# Nanobody substitutions against a DUF4176 protein

The starting design is a 124-residue nanobody modelled against a DUF4176 domain-containing protein from Enterobacterales. Its CDR1 and CDR2 loops face an acidic, largely helical stretch of the target, while CDR3 reaches from that stretch to neighbouring strands.

Target sequence: MRIKEKDGALIDVYAVYWINGKLYFYGLIKDYGLSAFDVDEVKVVDSSMSGEFIFFEDGVFFKPLIAEGLLDDLIEEDLESYRRFIEILKEKEKEKEKEKIDPDFY

Starting nanobody: EVQLLESGGGEVQPGGSLRLSCAASGFTISDYSMSWYRQAPGKQREWVSIITRKGYTEYAESVKGRFTISRDNAKNTLYLQMSSLRAEDTAVYYCARRRRGGPYYDTEEDYDYWGQGTLVTVKP

Co-folded model of the target and the binder:
Amino acid sequence: MRIKEKDGALIDVYAVYWINGKLYFYGLIKDYGLSAFDVDEVKVVDSSMSGEFIFFEDGVFFKPLIAEGLLDDLIEEDLESYRRFIEILKEKEKEKEKEKIDPDFY
Amino acid sequence: EVQLLESGGGEVQPGGSLRLSCAASGFTISDYSMSWYRQAPGKQREWVSIITRKGYTEYAESVKGRFTISRDNAKNTLYLQMSSLRAEDTAVYYCARRRRGGPYYDTEEDYDYWGQGTLVTVKP
Repeated sequence: MRIKEKDGALIDVYAVYWINGKLYFYGLIKDYGLSAFDVDEVKVVDSSMSGEFIFFEDGVFFKPLIAEGLLDDLIEEDLESYRRFIEILKEKEKEKEKEKIDPDFY
Repeated sequence: EVQLLESGGGEVQPGGSLRLSCAASGFTISDYSMSWYRQAPGKQREWVSIITRKGYTEYAESVKGRFTISRDNAKNTLYLQMSSLRAEDTAVYYCARRRRGGPYYDTEEDYDYWGQGTLVTVKP
């Protein structure tokens, strides 16, 4: 999923979470981590969900955020967790490329 | 039941030291990021320090170099070591548990359980 801020910045979203009576998109900020965006203050420009997403508590999360305990660390700006998350994204991209050359061609 | 119980507050002279404790029950303290907050008379509650799940620490600029947050996972207890205390450190100190997925990690909206508080008074 990808959203656009009022200033035109494009942000990839990895969670949608209901908390404190509000709905947030959690978007990845380069070299920072995850930031919460009020859904009423942004536009969805790509609603497709790439990768495995799971329902957890009151939200939908890209699975590694929950399975590897990265969600809170990324919100809290932990650089080690950011690097781990980027590594996961690169691994998922490689797996997609391998599947594209899968023998489905036959 | 989740409970947080602060202790160790008291009266101290300027330049003195205190160690605050926060005993947690009903959850495992190392599964959550934990913070100290304080509220001075007539002021809004303000963030003081956090220890993250991974054990990284951050501090409000006003307490950096004077306060140290820590935890003992075996005792399920959070600590705040305060030194070089000043009159402006007089406040009720609260420990708080950060909720999973909180949108603003440095605001009260991020915290779902709070202790009753312990009073620290730095005398003139």

All structures and binding outcomes here are computed predictions, not measurements. Residues are numbered sequentially along each chain, without an antibody numbering scheme. Each candidate carries substitutions in the nanobody and is compared with the parent sequence, the best design up to that point.

## Arg98→His and Pro103→Trp

What do Arg98→His and Pro103→Trp together mean for binding?

Prediction: Reduced binding. Arg98 forms salt bridges with target Asp72 and Glu76, while Pro103 rests against target Ile19 and Tyr24. The candidate cannot be placed reliably on the target, and either lost charge or added bulk could be responsible.

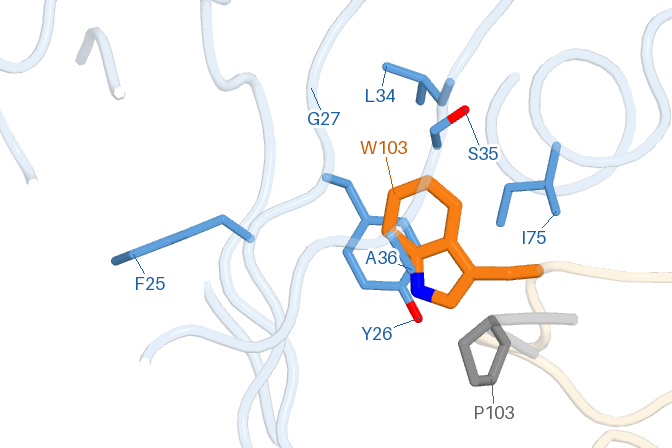
Pro103→Trp, overlaid on the parent's pose, with the old side chain gray, the new one orange and target residues, including Tyr26 and Ala36, blue. These views use one predicted model apiece and draw its polar contacts as dashes; the text goes by what most predictions agree on, which may be fewer bonds.

## Gly101→Leu

If built, would the Gly101→Leu candidate beat the parent sequence?

Prediction: Probably not; it would fall short. The Gly101 backbone hydrogen-bonds to target Tyr26 and Asp72. With leucine, the binding mode is uncertain, perhaps because so close an approach leaves little room for a side chain.

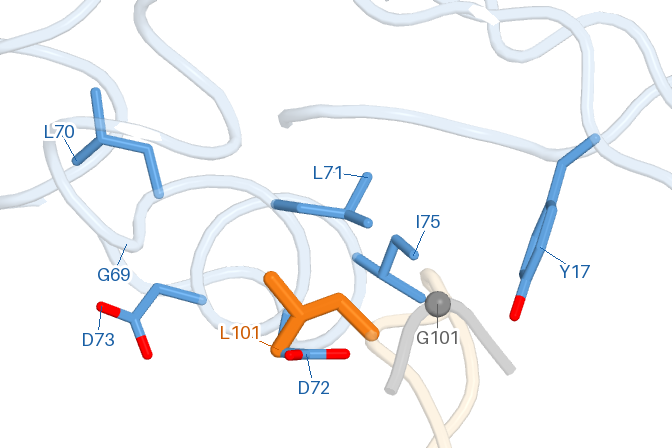
Gly101→Leu, overlaid on the parent's pose, near target Tyr17, Leu71 and Asp72.

## Arg98→Gln

What is the net effect of Arg98→Gln?

Prediction: A net loss in binding. Glutamine is polar but neutral, so it cannot replace arginine's salt bridges to target Asp72 and Glu76. No dependable pose emerges, suggesting that positive charge matters beside this helix.

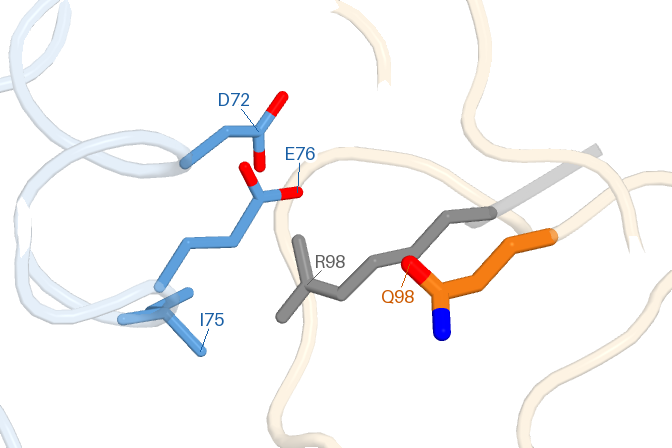
Arg98→Gln beside target Asp72, Ile75 and Glu76.

## Arg53→Tyr and Tyr104→Arg

If Arg53→Tyr and Tyr104→Arg were the only differences, would binding stay the same?

Prediction: No, it would decrease. In CDR2, Arg53 pairs with target Asp73 and hydrogen-bonds to the backbone of target Gly69, whereas Tyr104 only grazes target Tyr24. Position 53 has more to lose, but the candidate's placement is unclear and the effects cannot be separated.

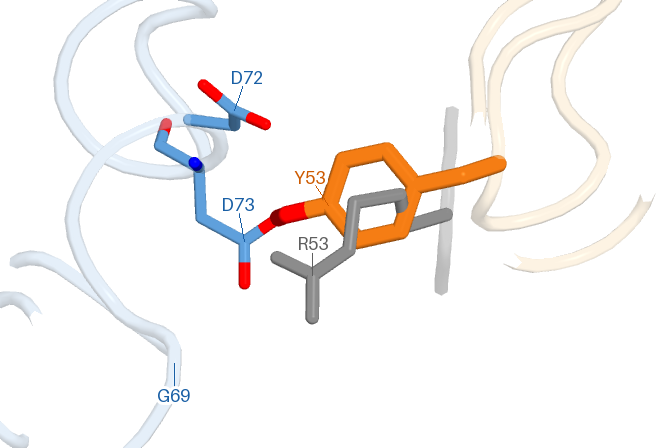
Arg53→Tyr beside target Gly69, Asp72 and Asp73.

## Arg100→Phe

What is the binding consequence of Arg100→Phe?

Prediction: Enhanced binding. This CDR3 position gives up a salt bridge to target Asp72 but keeps its backbone hydrogen bond to target Tyr17. The new ring nestles among target Tyr17, Phe56, Glu57, Ile66 and Leu71. Covering that mostly hydrophobic patch appears to outweigh the lost charge pair. Phe100 joins the parent sequence.

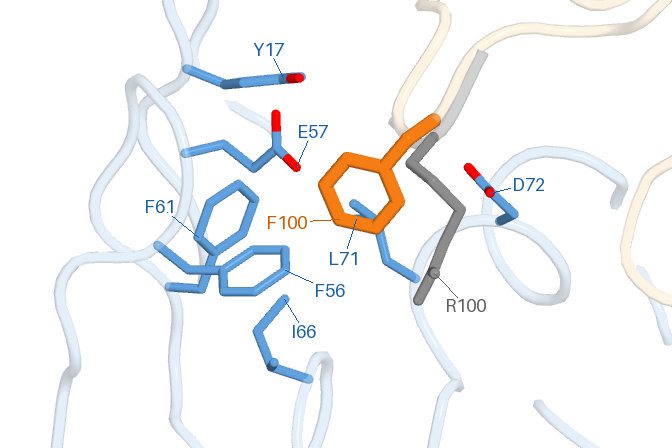
Arg100→Phe among target Tyr17, Phe56, Ile66, Leu71 and Asp72.

## Tyr105→Phe

Would a candidate with Tyr105→Phe outdo the parent sequence?

Prediction: Probably not; they would be even. Tyr105 lies against target Glu76 in the starting design but has no lasting target contact in the current parent. Neither does phenylalanine, so the hydroxyl seems dispensable. The parent keeps Tyr105.

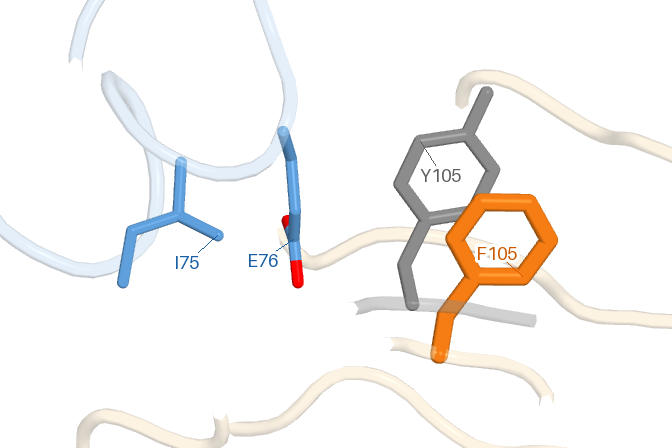
Tyr105→Phe with target Ile75 and Glu76.

## Gly102→Ala

On balance, what does Gly102→Ala do to binding?

Prediction: A net gain. Both residues only brush target Ile19, Tyr26, Asp72 and Ile75, though farther along CDR3, Glu109 now settles against target Asn20. The local contacts do not explain the gain; alanine may steady the loop by limiting backbone flexibility. Ala102 is carried forward.

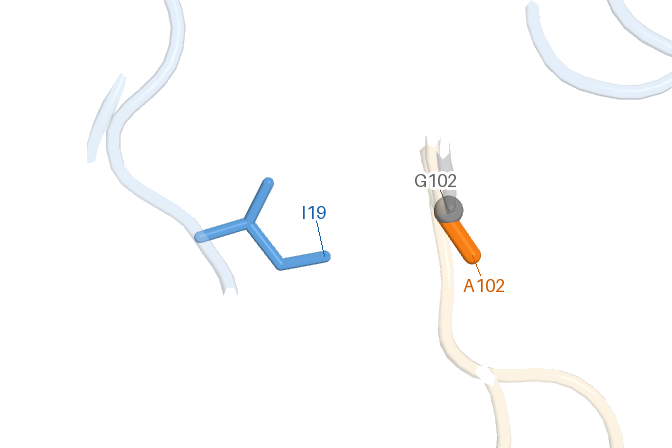
Gly102→Ala next to target Ile19.

## Arg98→Lys and Phe100→Ser

With only Arg98→Lys and Phe100→Ser changed, would binding hold steady?

Prediction: No, it would fall sharply. Lysine retains the charge that Arg98 offers target Asp72 and Glu76, but serine cannot match the ring's packing against target Tyr17, Phe56, Phe61, Ile66 and Leu71. Losing the ring is a plausible cause, although the pose is unresolved and neither substitution is isolated.

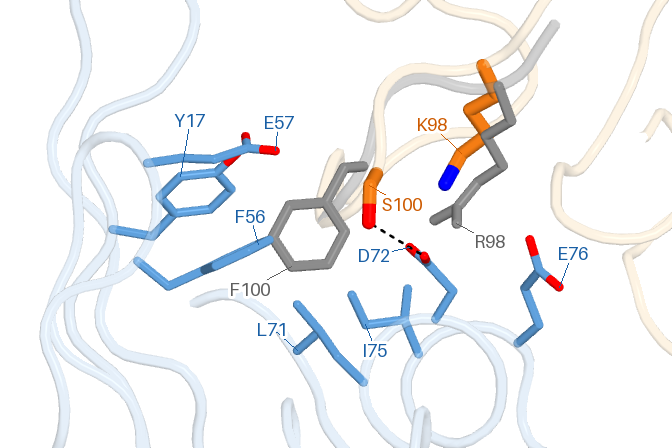
Arg98→Lys and Phe100→Ser with target Tyr17, Phe56, Asp72 and Glu76.

## Arg53→Asn and Arg98→Glu

How does binding respond to Arg53→Asn with Arg98→Glu?

Prediction: Greatly reduced binding. The parent's arginines form salt bridges with target Asp73, Asp72 and Glu76. Removing both and adding a negative charge probably turns attraction to this helix into repulsion, and no convincing complex results.

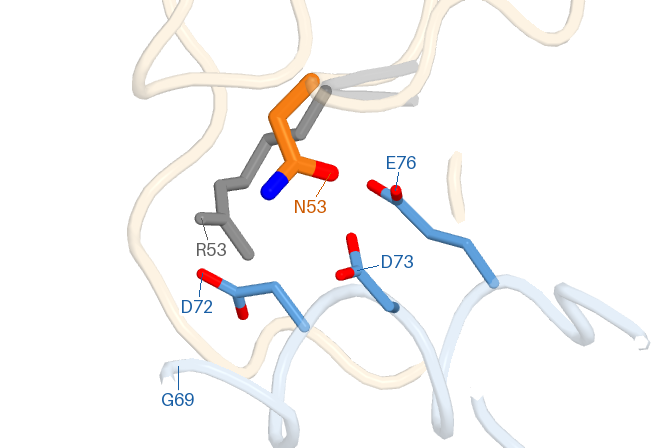
Arg53→Asn, overlaid on the parent's pose, near target Gly69 and Asp73.

## Arg99→Tyr and Gly101→Lys

Would combining Arg99→Tyr and Gly101→Lys beat the parent sequence?

Prediction: Probably not; it would fall far short. Arg99 leans on target Ile19, and Gly101 makes backbone hydrogen bonds to target Tyr26 and Asp72. The new contacts are uncertain. Crowding at position 101 would fit the leucine result, though Tyr99 may contribute.

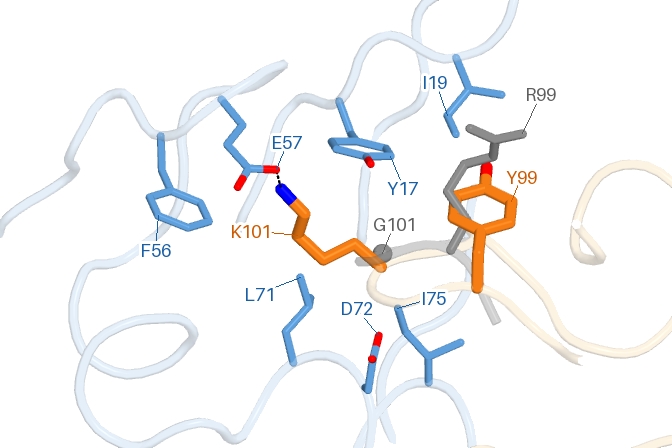
Arg99→Tyr and Gly101→Lys with target Tyr17, Ile19 and Asp72.

## Pro103→Ile

What net change in binding follows Pro103→Ile?

Prediction: A large loss. Proline sits against Ile19 and Tyr24 on the target's strands. Isoleucine is also hydrophobic, yet yields no trustworthy pose, so proline's compact shape or its restraint of the backbone probably matters.

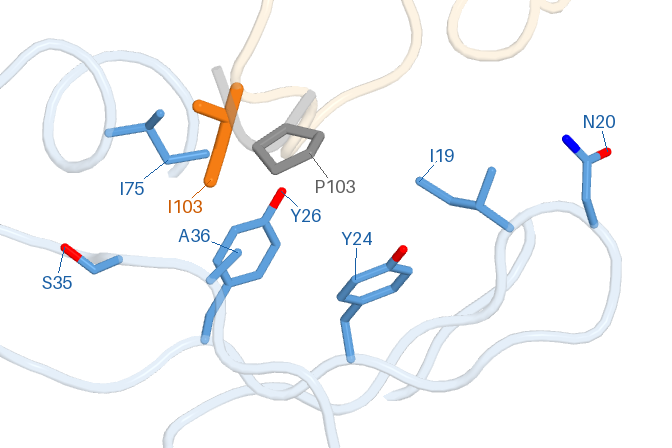
Pro103→Ile beside target Ile19, Tyr24 and Ala36.

## Tyr56→Arg and Arg98→Lys

If Tyr56→Arg and Arg98→Lys were the only differences, would binding remain the same?

Prediction: No, it would increase. In CDR2, Tyr56 only skims target Asp78, whereas Arg56 hydrogen-bonds to the backbone of target Glu76. Lys98 keeps the salt bridge to target Glu76 but loses the one to Asp72. Elsewhere, Pro103 trades target Ile19 for Ala36, and Phe100 loses its packing against target Phe61.

Extra positive charge near an acidic surface may help, but neither substitution can be credited alone. Both enter the parent sequence.

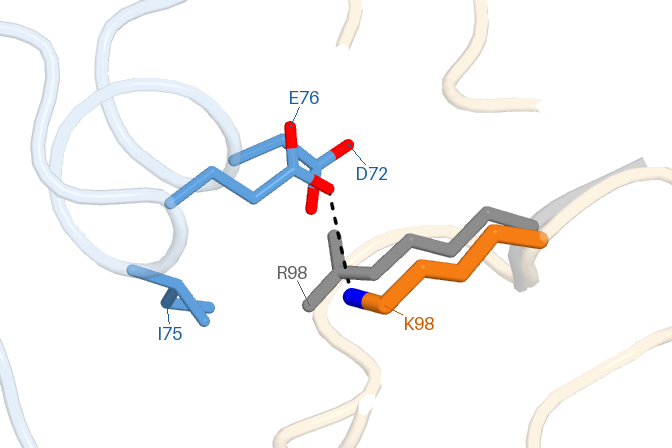
Arg98→Lys beside target Asp72, Ile75 and Glu76.

## Asp110→Pro

What does Asp110→Pro mean for binding?

Prediction: Much weaker binding. Asp110, late in CDR3, hydrogen-bonds to Asn20 in a target loop. Proline lacks a polar side chain and may also distort CDR3, either of which could explain why the candidate finds no clear placement.

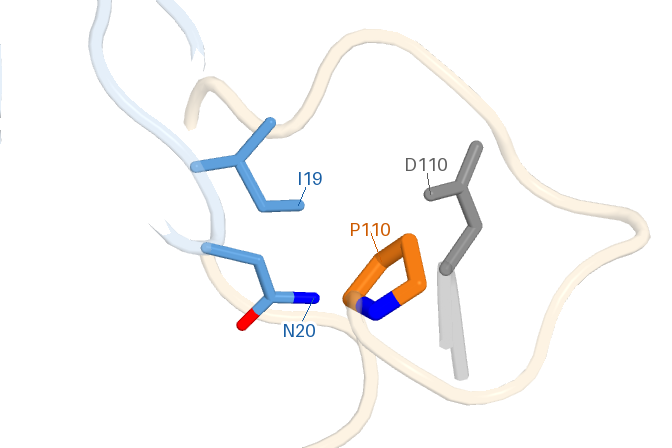
Asp110→Pro near target Ile19 and Asn20.

## Arg53→His

If built, would the Arg53→His candidate bind better than the parent sequence?

Prediction: Probably not; it would trail far behind. Histidine still touches and hydrogen-bonds to target Asp73, but the salt bridge and the bond to the target's Gly69 backbone disappear. Shorter and mostly neutral, it apparently lacks the reach and charge this site favors.

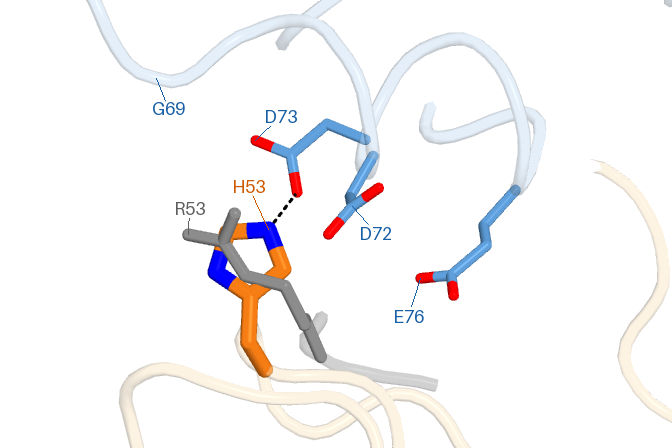
Arg53→His beside target Gly69 and Asp73.

## Tyr104→Asp

What is the net effect of Tyr104→Asp on binding?

Prediction: Essentially none. Tyrosine makes only glancing contact with target Tyr24 and Ala36, and aspartate makes no persistent contact, suggesting a peripheral position. Tyr104 stays in the parent sequence.

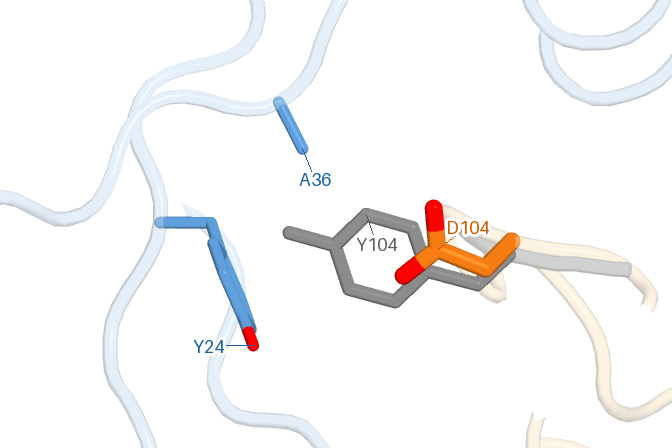
Tyr104→Asp with target Tyr24 and Ala36.

## Ser33→Asn and Glu109→Gln

Would binding be unchanged with just Ser33→Asn and Glu109→Gln?

Prediction: No, it would drop steeply. Ser33 in CDR1 hydrogen-bonds to target Glu76, while Glu109 meets target Asn20 through packing and a backbone hydrogen bond. Glutamine could in principle keep both, making the larger side chain at position 33 suspect, but this paired change gives no reliable structure to confirm that.

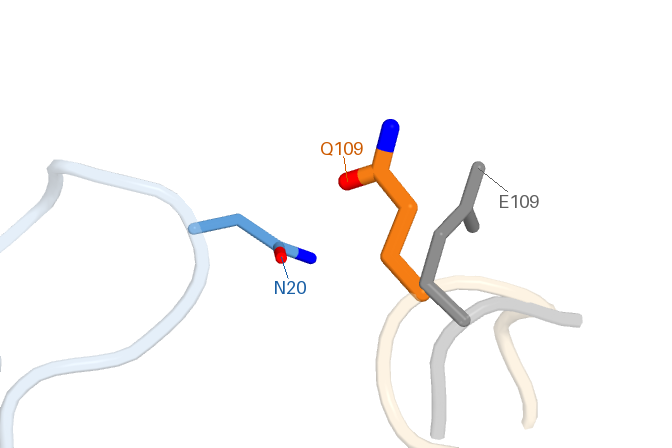
Glu109→Gln next to target Asn20.

## Phe100→Gln

What is the binding consequence of Phe100→Gln?

Prediction: Greatly reduced binding. The backbone hydrogen bond to target Tyr17 survives, but packing against target Tyr17, Phe56 and Leu71 gives way to contact with Asp72. This supports the inference that the ring's value lies in covering hydrophobic surface.

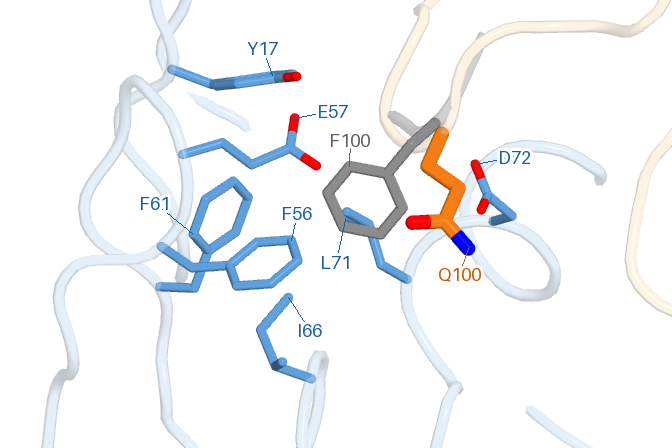
Phe100→Gln among target Tyr17, Phe56, Leu71 and Asp72.

## Glu109→Leu

Would the Glu109→Leu candidate surpass the parent sequence?

Prediction: Probably not; they would be about level. Leucine preserves the packing and backbone hydrogen bond with target Asn20, so charge seems unimportant here. Phe100 regains contact with target Phe61 without evident benefit. The parent retains Glu109.

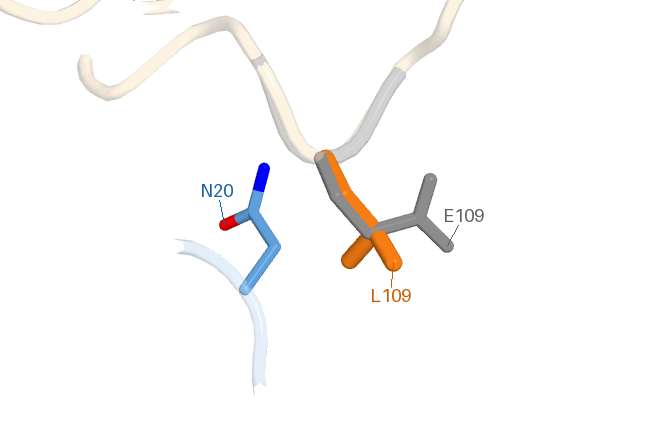
Glu109→Leu next to target Asn20.

## Ala102→Leu

Overall, what does Ala102→Leu do to binding?

Prediction: A large net loss. Alanine lightly touches target Ile19, Asp72 and Ile75, while leucine leaves the pose in doubt. Given alanine's advantage over glycine, there seems to be room for a methyl group but not a bulky branch.

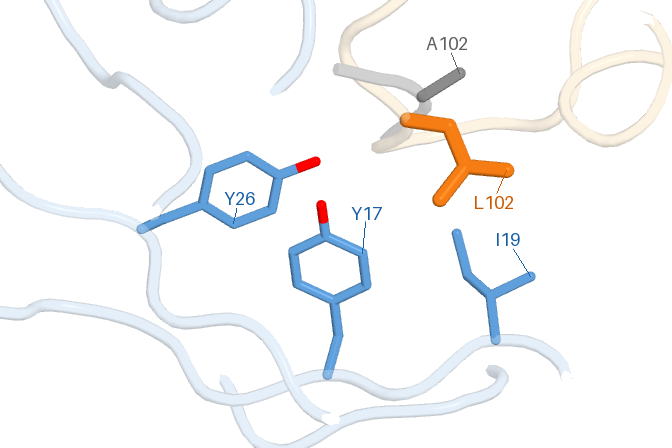
Ala102→Leu near target Tyr17, Ile19 and Tyr26.

## The resulting design

The best design overall carries Tyr56→Arg, Arg98→Lys, Arg100→Phe and Gly102→Ala. It is predicted to bind far better than the starting design, with moderate confidence in the modelled interface.

Final nanobody: EVQLLESGGGEVQPGGSLRLSCAASGFTISDYSMSWYRQAPGKQREWVSIITRKGRTEYAESVKGRFTISRDNAKNTLYLQMSSLRAEDTAVYYCARKRFGAPYYDTEEDYDYWGQGTLVTVKP

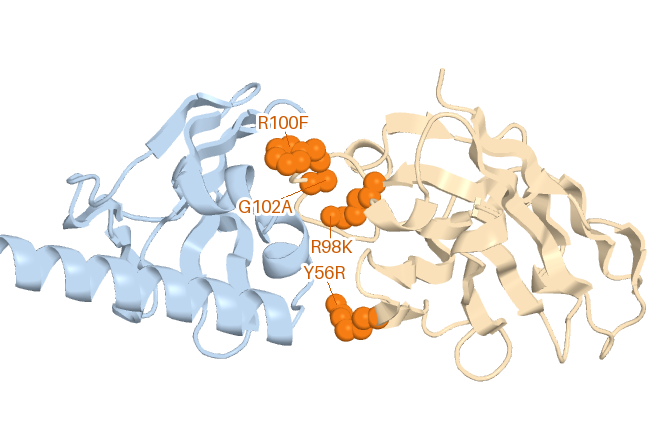
The whole final complex, with the target pale blue, the nanobody pale orange and side chains that differ from the start as orange spheres.

## What does this target want from a binder?

The predictions favor positive charge facing the target's acidic helix: Arg53 reaching target Gly69 and Asp73, and a basic residue at 98 pairing with target Glu76. The best combination has Lys98 with Arg56, and keeps the hydrogen bond from Ser33 to the same glutamate.

In CDR3, they favor phenylalanine at 100 against target Tyr17, Phe56 and Leu71, followed by the compact run of Gly101, Ala102 and Pro103. Asp110 and the backbone at 109 hold target Asn20. Nanobody positions 104, 105 and 109 tolerate the single substitutions tried.

They argue against neutral or acidic replacements at 53 and 98, polar side chains at 100, bulk at 101 or 102, and replacing the proline at 103 or introducing one at 110.